Substitutions in a minibinder against Thermothelomyces 5-hydroxyisourate hydrolase

The binder covers a surface of Thermothelomyces 5-hydroxyisourate hydrolase made mostly of a long loop, with a polar stretch of strand beside it. The structures and binding effects described here are model predictions, and experiments could show something different.

Target sequence: MTGPAEAKDRITCHVLDTTLGRPARNVRVKLELISTEVAPTTPPPHRVFESQTDDDGRVRAWLPYSSATSSGEVPVCTLEDVLGGIRGPSRWTLRFDSAAYFGGTDKTFYPEVDVTFTVREGERYHVPLLLAPYGYSTYRGS

Starting binder, 74 residues: NREAEIQAMYELLERLAAKYGFSKRFVRFMEKALEQVEKSGFSDEEFERQLKKIKRIIGIRAELREQEMRRKQQ

Structure prediction before any mutation:
């Protein structure tokens, strides 16, 4: 039942709703591999991962995102699998579905917030997002 | 045996999909993943590793759905 050995993925994020002063729960988030500096020997079958923030506003684990066809021909790859196959720096984007969180595209100036960053071998990353309907900020987390 | 383990995974997927309302896209993704594991000729060690991975993915999906359902109680 409890599985502390199922550790958090190497890329995590959290969202704080700054208008309410509370964690932003159930924010849908995608994580996309944009590019790698060194071409991989074997291209990963999944370049996009998805999750949602929990009651603390945090994403701790990622699911491979299913497209209609691509995953049926290769083994399922987790984020850990993909990261383990990358040499050198890679570029990733987090895509936060802020419109759904606020209840519609007409409820925020920022219907989607995208944060792009560099991932280096062997490092862990945490990306905070301070989110309001008409403003957001991010910074380097620890 | 492998056939029994694969069947148990399909039954788990069906039960959790009904309980938590998994999308048809996610269900088909997991079904294709199980079919690939069954057909790929993996060693016993790799077969078990792949099933554990798929089971973990299904579990995370269920957890996220349960989390969404709790939202209605607040």

The binder initially meets the loop, around target L63 to T78, with its second and third helices. The third helix continues past target Q52, D54 and D55. Each candidate is compared with the parent sequence, the best design up to that point, and its substitutions are carried forward only when it becomes the new parent. Substitution positions always refer to the binder.

The first candidate changes Q to A at position 36 and Q to N at position 67. Predicted affinity is essentially unchanged, and the parent stays. The shorter side chains largely give up their packing on target V74 and D54, respectively. Binder V37 and F42 now reach target P75, which may compensate.

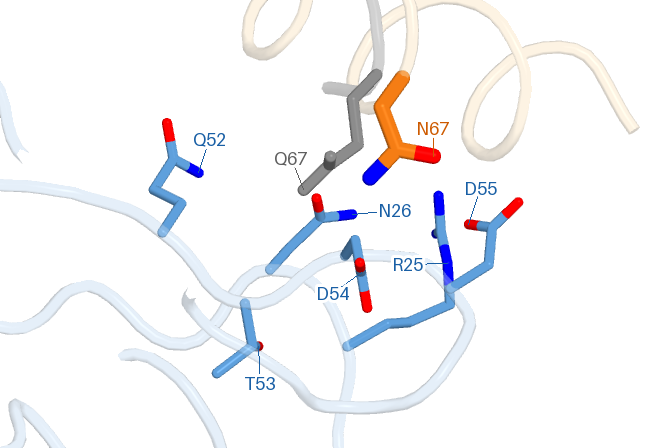
Q to N at position 67 near target R25, N26 and D54, with the old side chain gray, the new one orange and target residues blue. Dashes in these pictures mark polar contacts in a single prediction; the description keeps to bonds found in a majority of the models.

With K to R at position 53 and L to V at position 64, predicted affinity falls sharply. In the third helix, binder K53 hydrogen-bonds to the backbone of target V76, packs on V76 and T78, and forms a salt bridge with D81. Arginine keeps only the D81 interaction, suggesting that charge alone is insufficient here. The valine also shifts from target L63 to Q52, so either substitution could be responsible.

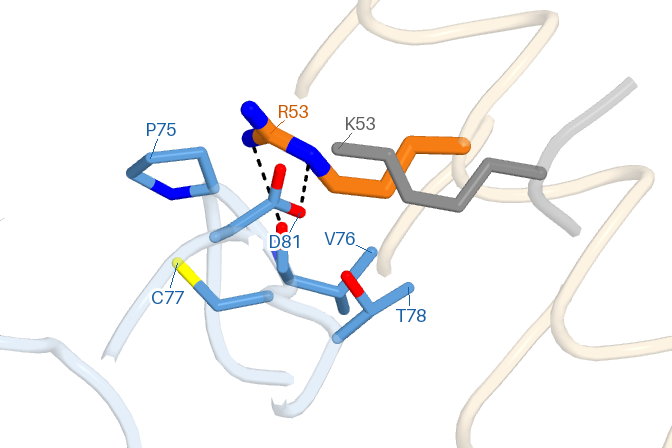
K to R at position 53, beside target V76, T78 and D81.

Changing Q to Y at position 36 and L to I at position 64 gives what is expected to be a stronger binder, and it becomes the parent. The tyrosine, in the second helix, covers target P75 as well as V74, a nonpolar patch that plausibly suits a flat ring. The isoleucine packs on target Q52, where leucine met L63. Their contributions cannot be separated.

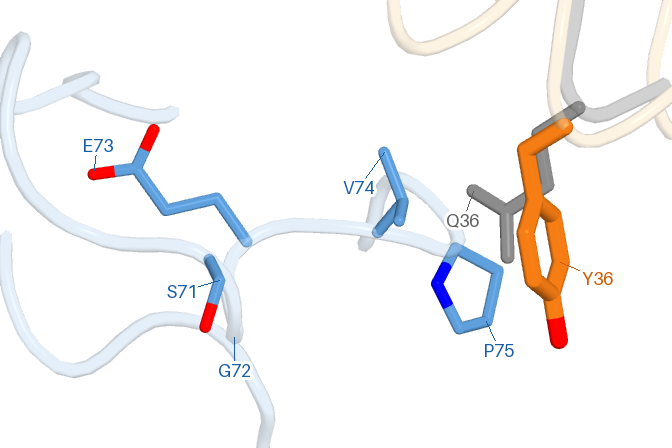
Q to Y at position 36, with target V74 and P75.

The next candidate combines R to E at position 25, R to Y at position 61 and Q to R at position 67. Predicted affinity rises, and all three are carried forward. Position 25 leaves target Y65 and S66 for S70, while binder F26 and F29 pick up Y65. The tyrosine gives up a salt bridge to target E50 but still lies on L63. The arginine packs on target D54, and its positive charge may suit that acidic neighborhood.

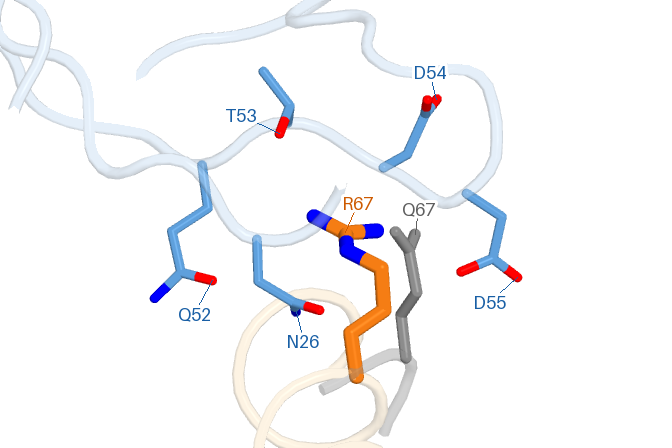
Q to R at position 67, near target D54 and D55.

Substituting F to H at position 29, K to L at position 32 and Y to F at position 36 leaves predicted affinity about level, so the parent is retained. Histidine trades packing on target Y65 for hydrogen bonds to S66 and the E73 backbone. Position 32 only grazes the loop with either residue. Phenylalanine still covers target V74 and P75, suggesting that this contact does not need the tyrosine hydroxyl.

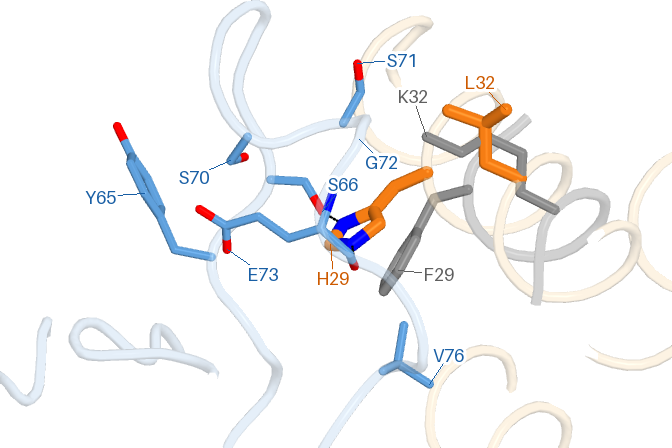
F to H at position 29 and K to L at position 32, along target S66, S71, G72 and E73.

A candidate with R to W at position 56, Y to W at position 61 and I to N at position 64 is expected to be a much weaker binder. Position 56 exchanges a hydrogen bond to the target A7 backbone for packing on A61, and position 61 stays on L63. The small, polar asparagine keeps target Q52 but loses S51 and L63. Poorer packing there may contribute, as may the bulk of the tryptophans.

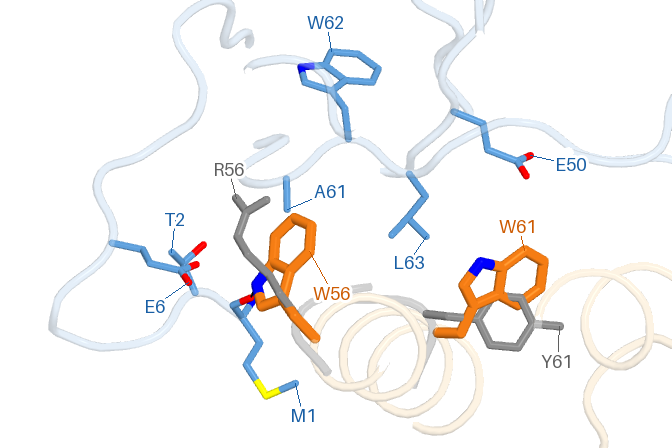
R to W at position 56 and Y to W at position 61, near target A61, W62 and L63.

When F to L at position 26 is paired with E to Q at position 68, predicted affinity drops steeply. Binder F26 packs on target Y65 and hydrogen-bonds to it through its own backbone, whereas leucine makes no lasting contact. Glutamine preserves the hydrogen bond to target Q52 but loses the packing there, and it removes a negative charge near target R28. Both losses could matter.

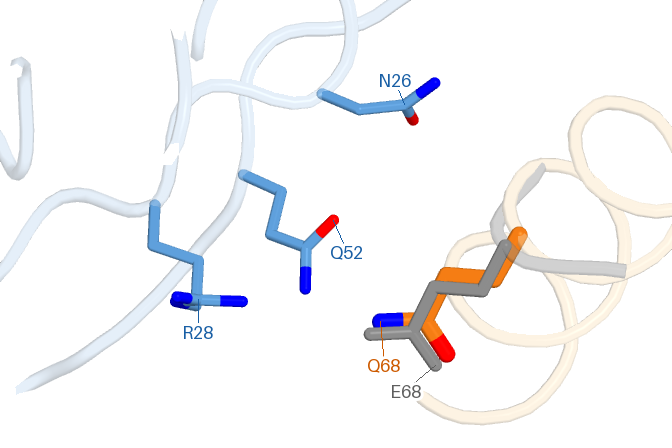
E to Q at position 68, with target N26, R28 and Q52.

The substitutions A to E at position 33, Y to H at position 36 and E to Q at position 68 together lower predicted affinity greatly. The complex cannot be modelled reliably, so the new contacts are unknown. In the parent, binder A33 and Y36 face target V74, P75 and V76, nonpolar residues that would probably accommodate a charged glutamate poorly.

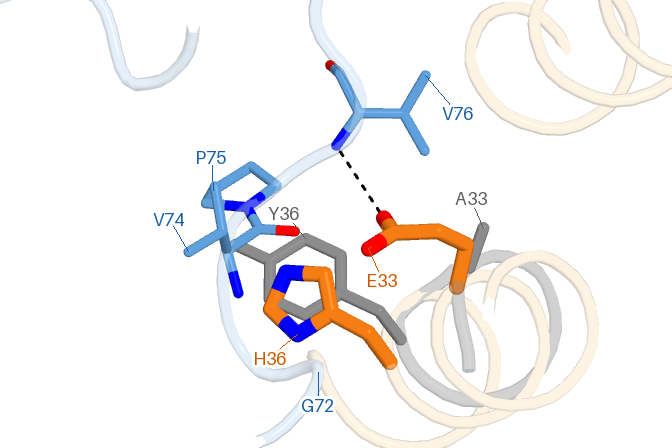
A to E at position 33 and Y to H at position 36, near target V74, P75 and V76.

Another candidate carries F to T at position 29, K to R at position 32 and I to F at position 57. It is expected to be a stronger binder and replaces the parent. Threonine swaps aromatic packing for hydrogen bonds to target S66 and the G72 backbone. The arginine settles on target G72, and binder R28 gains a hydrogen bond to target S71. Phenylalanine extends the isoleucine's contact with target P64 and V76 to L63, C77 and T78. The gain may reflect polar pairing along the serine-rich stretch together with a better-filled hydrophobic site.

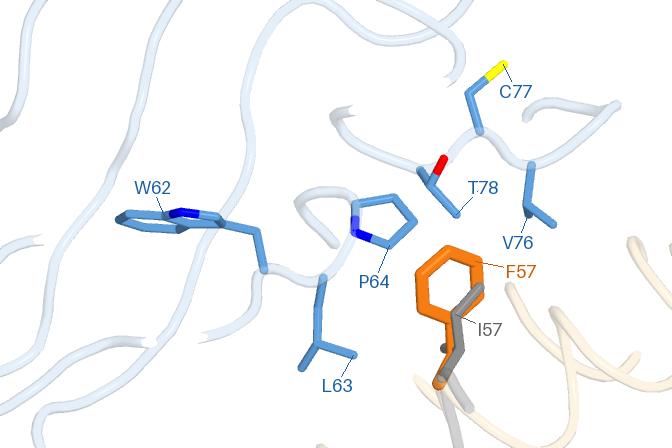
I to F at position 57, among target L63, P64, V76, C77 and T78.

Predicted affinity falls with I to Y at position 64 and R to Q at position 67. The tyrosine hydrogen-bonds to target S51 and still packs on Q52, but nearby binder I60 loses target A61. Glutamine stays on target D54 without the complementary charge. These losses may outweigh the new bond and a new salt bridge between binder E68 and target R28.

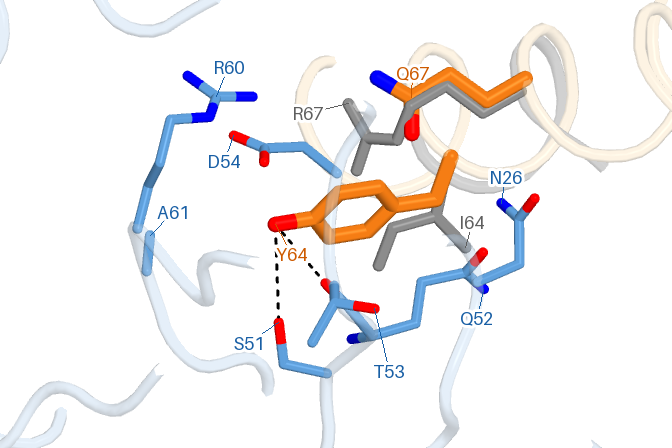
I to Y at position 64 and R to Q at position 67, near target S51, Q52 and D54.

Introducing E to Y at position 25, A to V at position 33 and K to F at position 53 yields a far weaker predicted binder, with no dependable placement on the target. Phenylalanine cannot supply the lysine's salt bridge to target D81 or its side-chain hydrogen bond to the V76 backbone. Valine may also crowd target V76, and tyrosine may disturb the fit at S66 and S67, but these explanations are tentative.

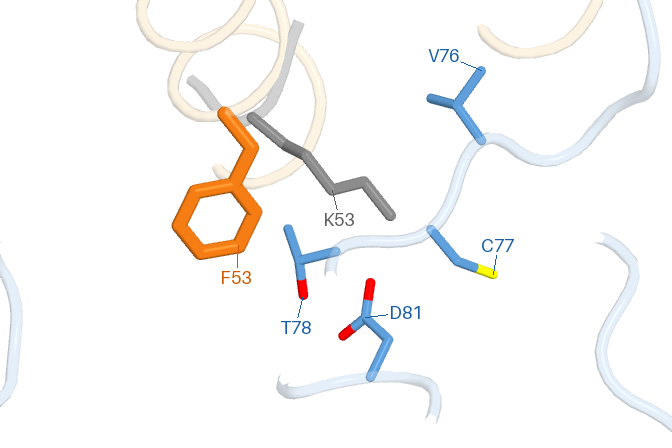
K to F at position 53, laid onto the parent's pose beside target V76, T78 and D81.

For F to L at position 57 with R to A at position 71, predicted affinity declines. Leucine retains target L63, P64 and V76 but does not reach C77 or T78. Near the end of the third helix, alanine loses the arginine's hydrogen bond to the target R25 backbone and most of its contact with N26. Shorter reach at either site could explain the result.

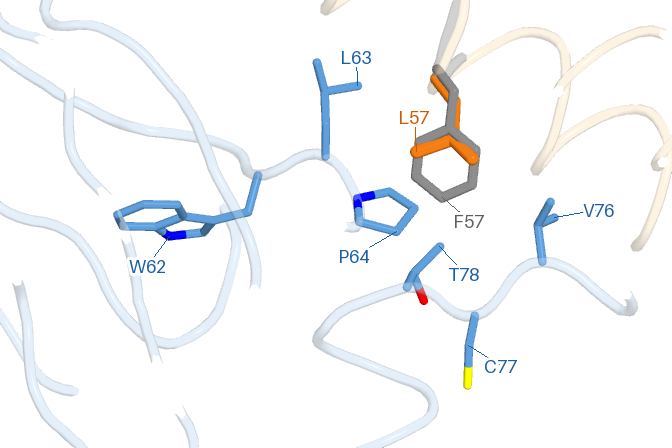
F to L at position 57, with target L63, P64, V76, C77 and T78.

The combination of A to Y at position 33, F to H at position 57 and R to L at position 71 is expected to be a much weaker binder. Histidine misses target C77 and T78, and leucine keeps N26 without the bond to R25. Tyrosine spreads over target V74, P75 and V76, yet binder R28 and T29 lose their hydrogen bonds to target S71 and S66. The large ring may be displacing the second helix.

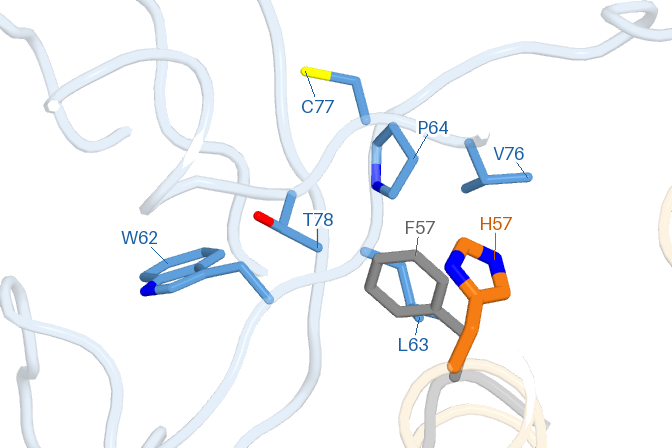
F to H at position 57, near target L63, P64 and V76.

With Y to M at position 36 and E to K at position 68, the fall in predicted affinity is large. Methionine still covers target V74 and P75 and adds E73. Lysine, however, loses target Q52 and brings a positive charge close to target R28. Repulsion is a plausible cause, although the charge reversal is not tested alone.

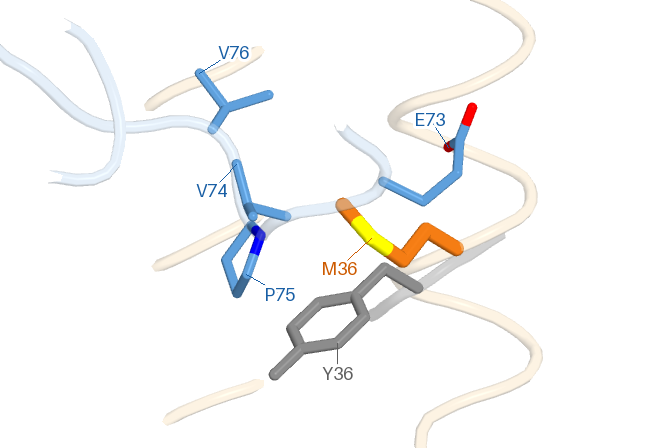
Y to M at position 36, beside target E73, V74 and P75.

A weaker binder is expected from T to H at position 29, R to K at position 32 and F to Y at position 57. Histidine keeps the bond to target S66 and packs broadly, while lysine moves from target G72 to V74. Tyrosine hydrogen-bonds to the target C77 and T78 backbone instead of packing there. Binder K53 loses its bond to target V76, and binder R28 its bond to target S71, so the new contacts appear to come at the expense of existing ones.

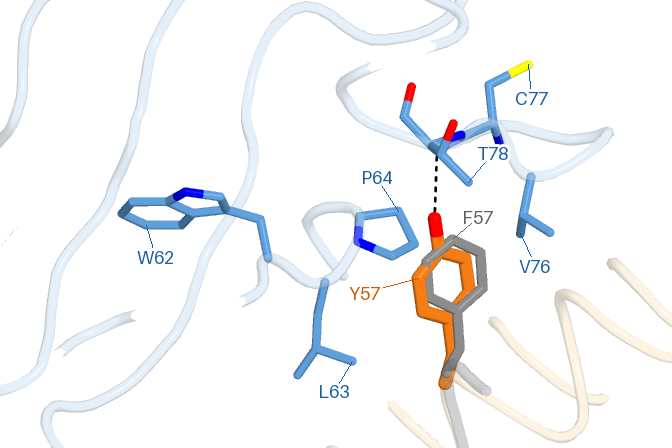
F to Y at position 57, with target V76, C77 and T78.

Changing F to I at position 57, Y to F at position 61 and R to W at position 70 reduces predicted affinity markedly. Isoleucine covers only target P64 and V76, while position 61 keeps L63 and adds S67. Tryptophan finds no stable partner and removes the salt bridge to target D55. The lost packing and charge pair probably both contribute.

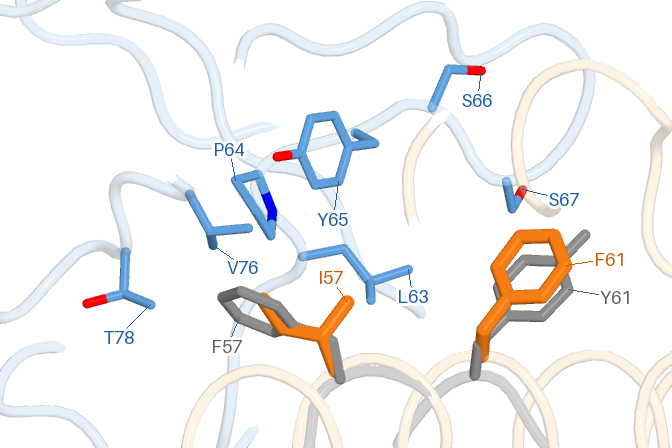
F to I at position 57 and Y to F at position 61, near target L63, P64, S67 and V76.

A candidate with R to K at position 32, F to Y at position 57 and E to N at position 68 shows lower predicted affinity. Lysine stays on target G72, but binder R28 again loses target S71. Tyrosine bonds to the target C77 backbone, and its hydroxyl may be costly to bury. Asparagine keeps the hydrogen bond to target Q52 while giving up the packing and the negative charge.

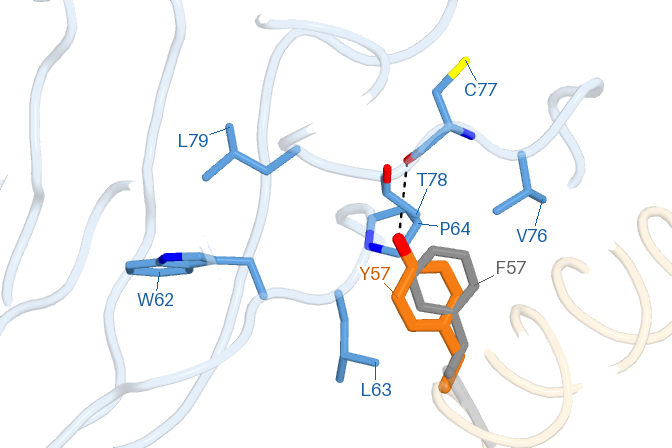
F to Y at position 57, near target C77, T78 and L79.

The best design overall is the parent formed when T29, R32 and F57 join the earlier binder substitutions E25, Y36, Y61, I64 and R67. It is expected to be a much stronger binder than the start, and its interface is modelled with confidence.

Final binder: NREAEIQAMYELLERLAAKYGFSKEFVRTMERALEYVEKSGFSDEEFERQLKKIKRFIGIYAEIREREMRRKQQ

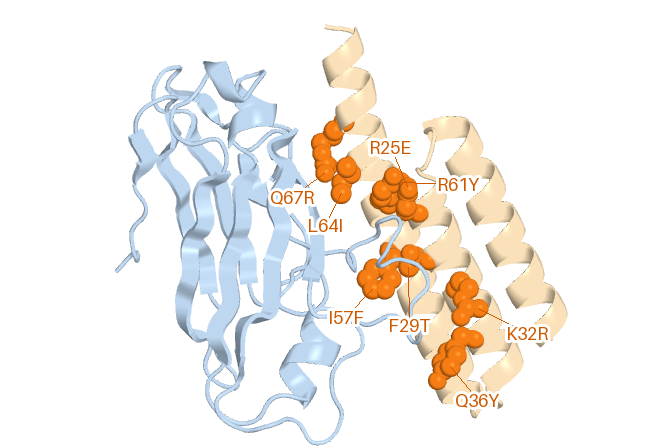
The whole final complex, with the target pale blue, the binder pale orange and the side chains that differ from the start as orange spheres.

Because substitutions come in groups, the preferences at individual positions are inferences. The predictions favor a hydrophobic center, with binder F57 against target L63, P64 and V76 to T78, supported by binder F26, I60 and Y61 on target L63. Beside it, they favor lysine at position 53 to engage both target D81 and the V76 backbone. On the second helix, the preferred arrangement has a small alanine at 33, an aromatic ring at 36 over target V74 and P75, and binder E25, R28, T29 and R32 along target S66 to G72. Farther along the third helix, it has binder I64 and E68 on target Q52, arginines at 67 and 70 facing target D54 and D55, and an arginine at 71 reaching the target R25 backbone.

The predictions disfavor candidates that enlarge position 33, replace K53, put a smaller or more polar side chain in place of F57, remove the negative charge at 68, or give up the arginines at 70 and 71. Added contacts offer little predicted benefit when existing hydrogen bonds to the target loop are lost in exchange.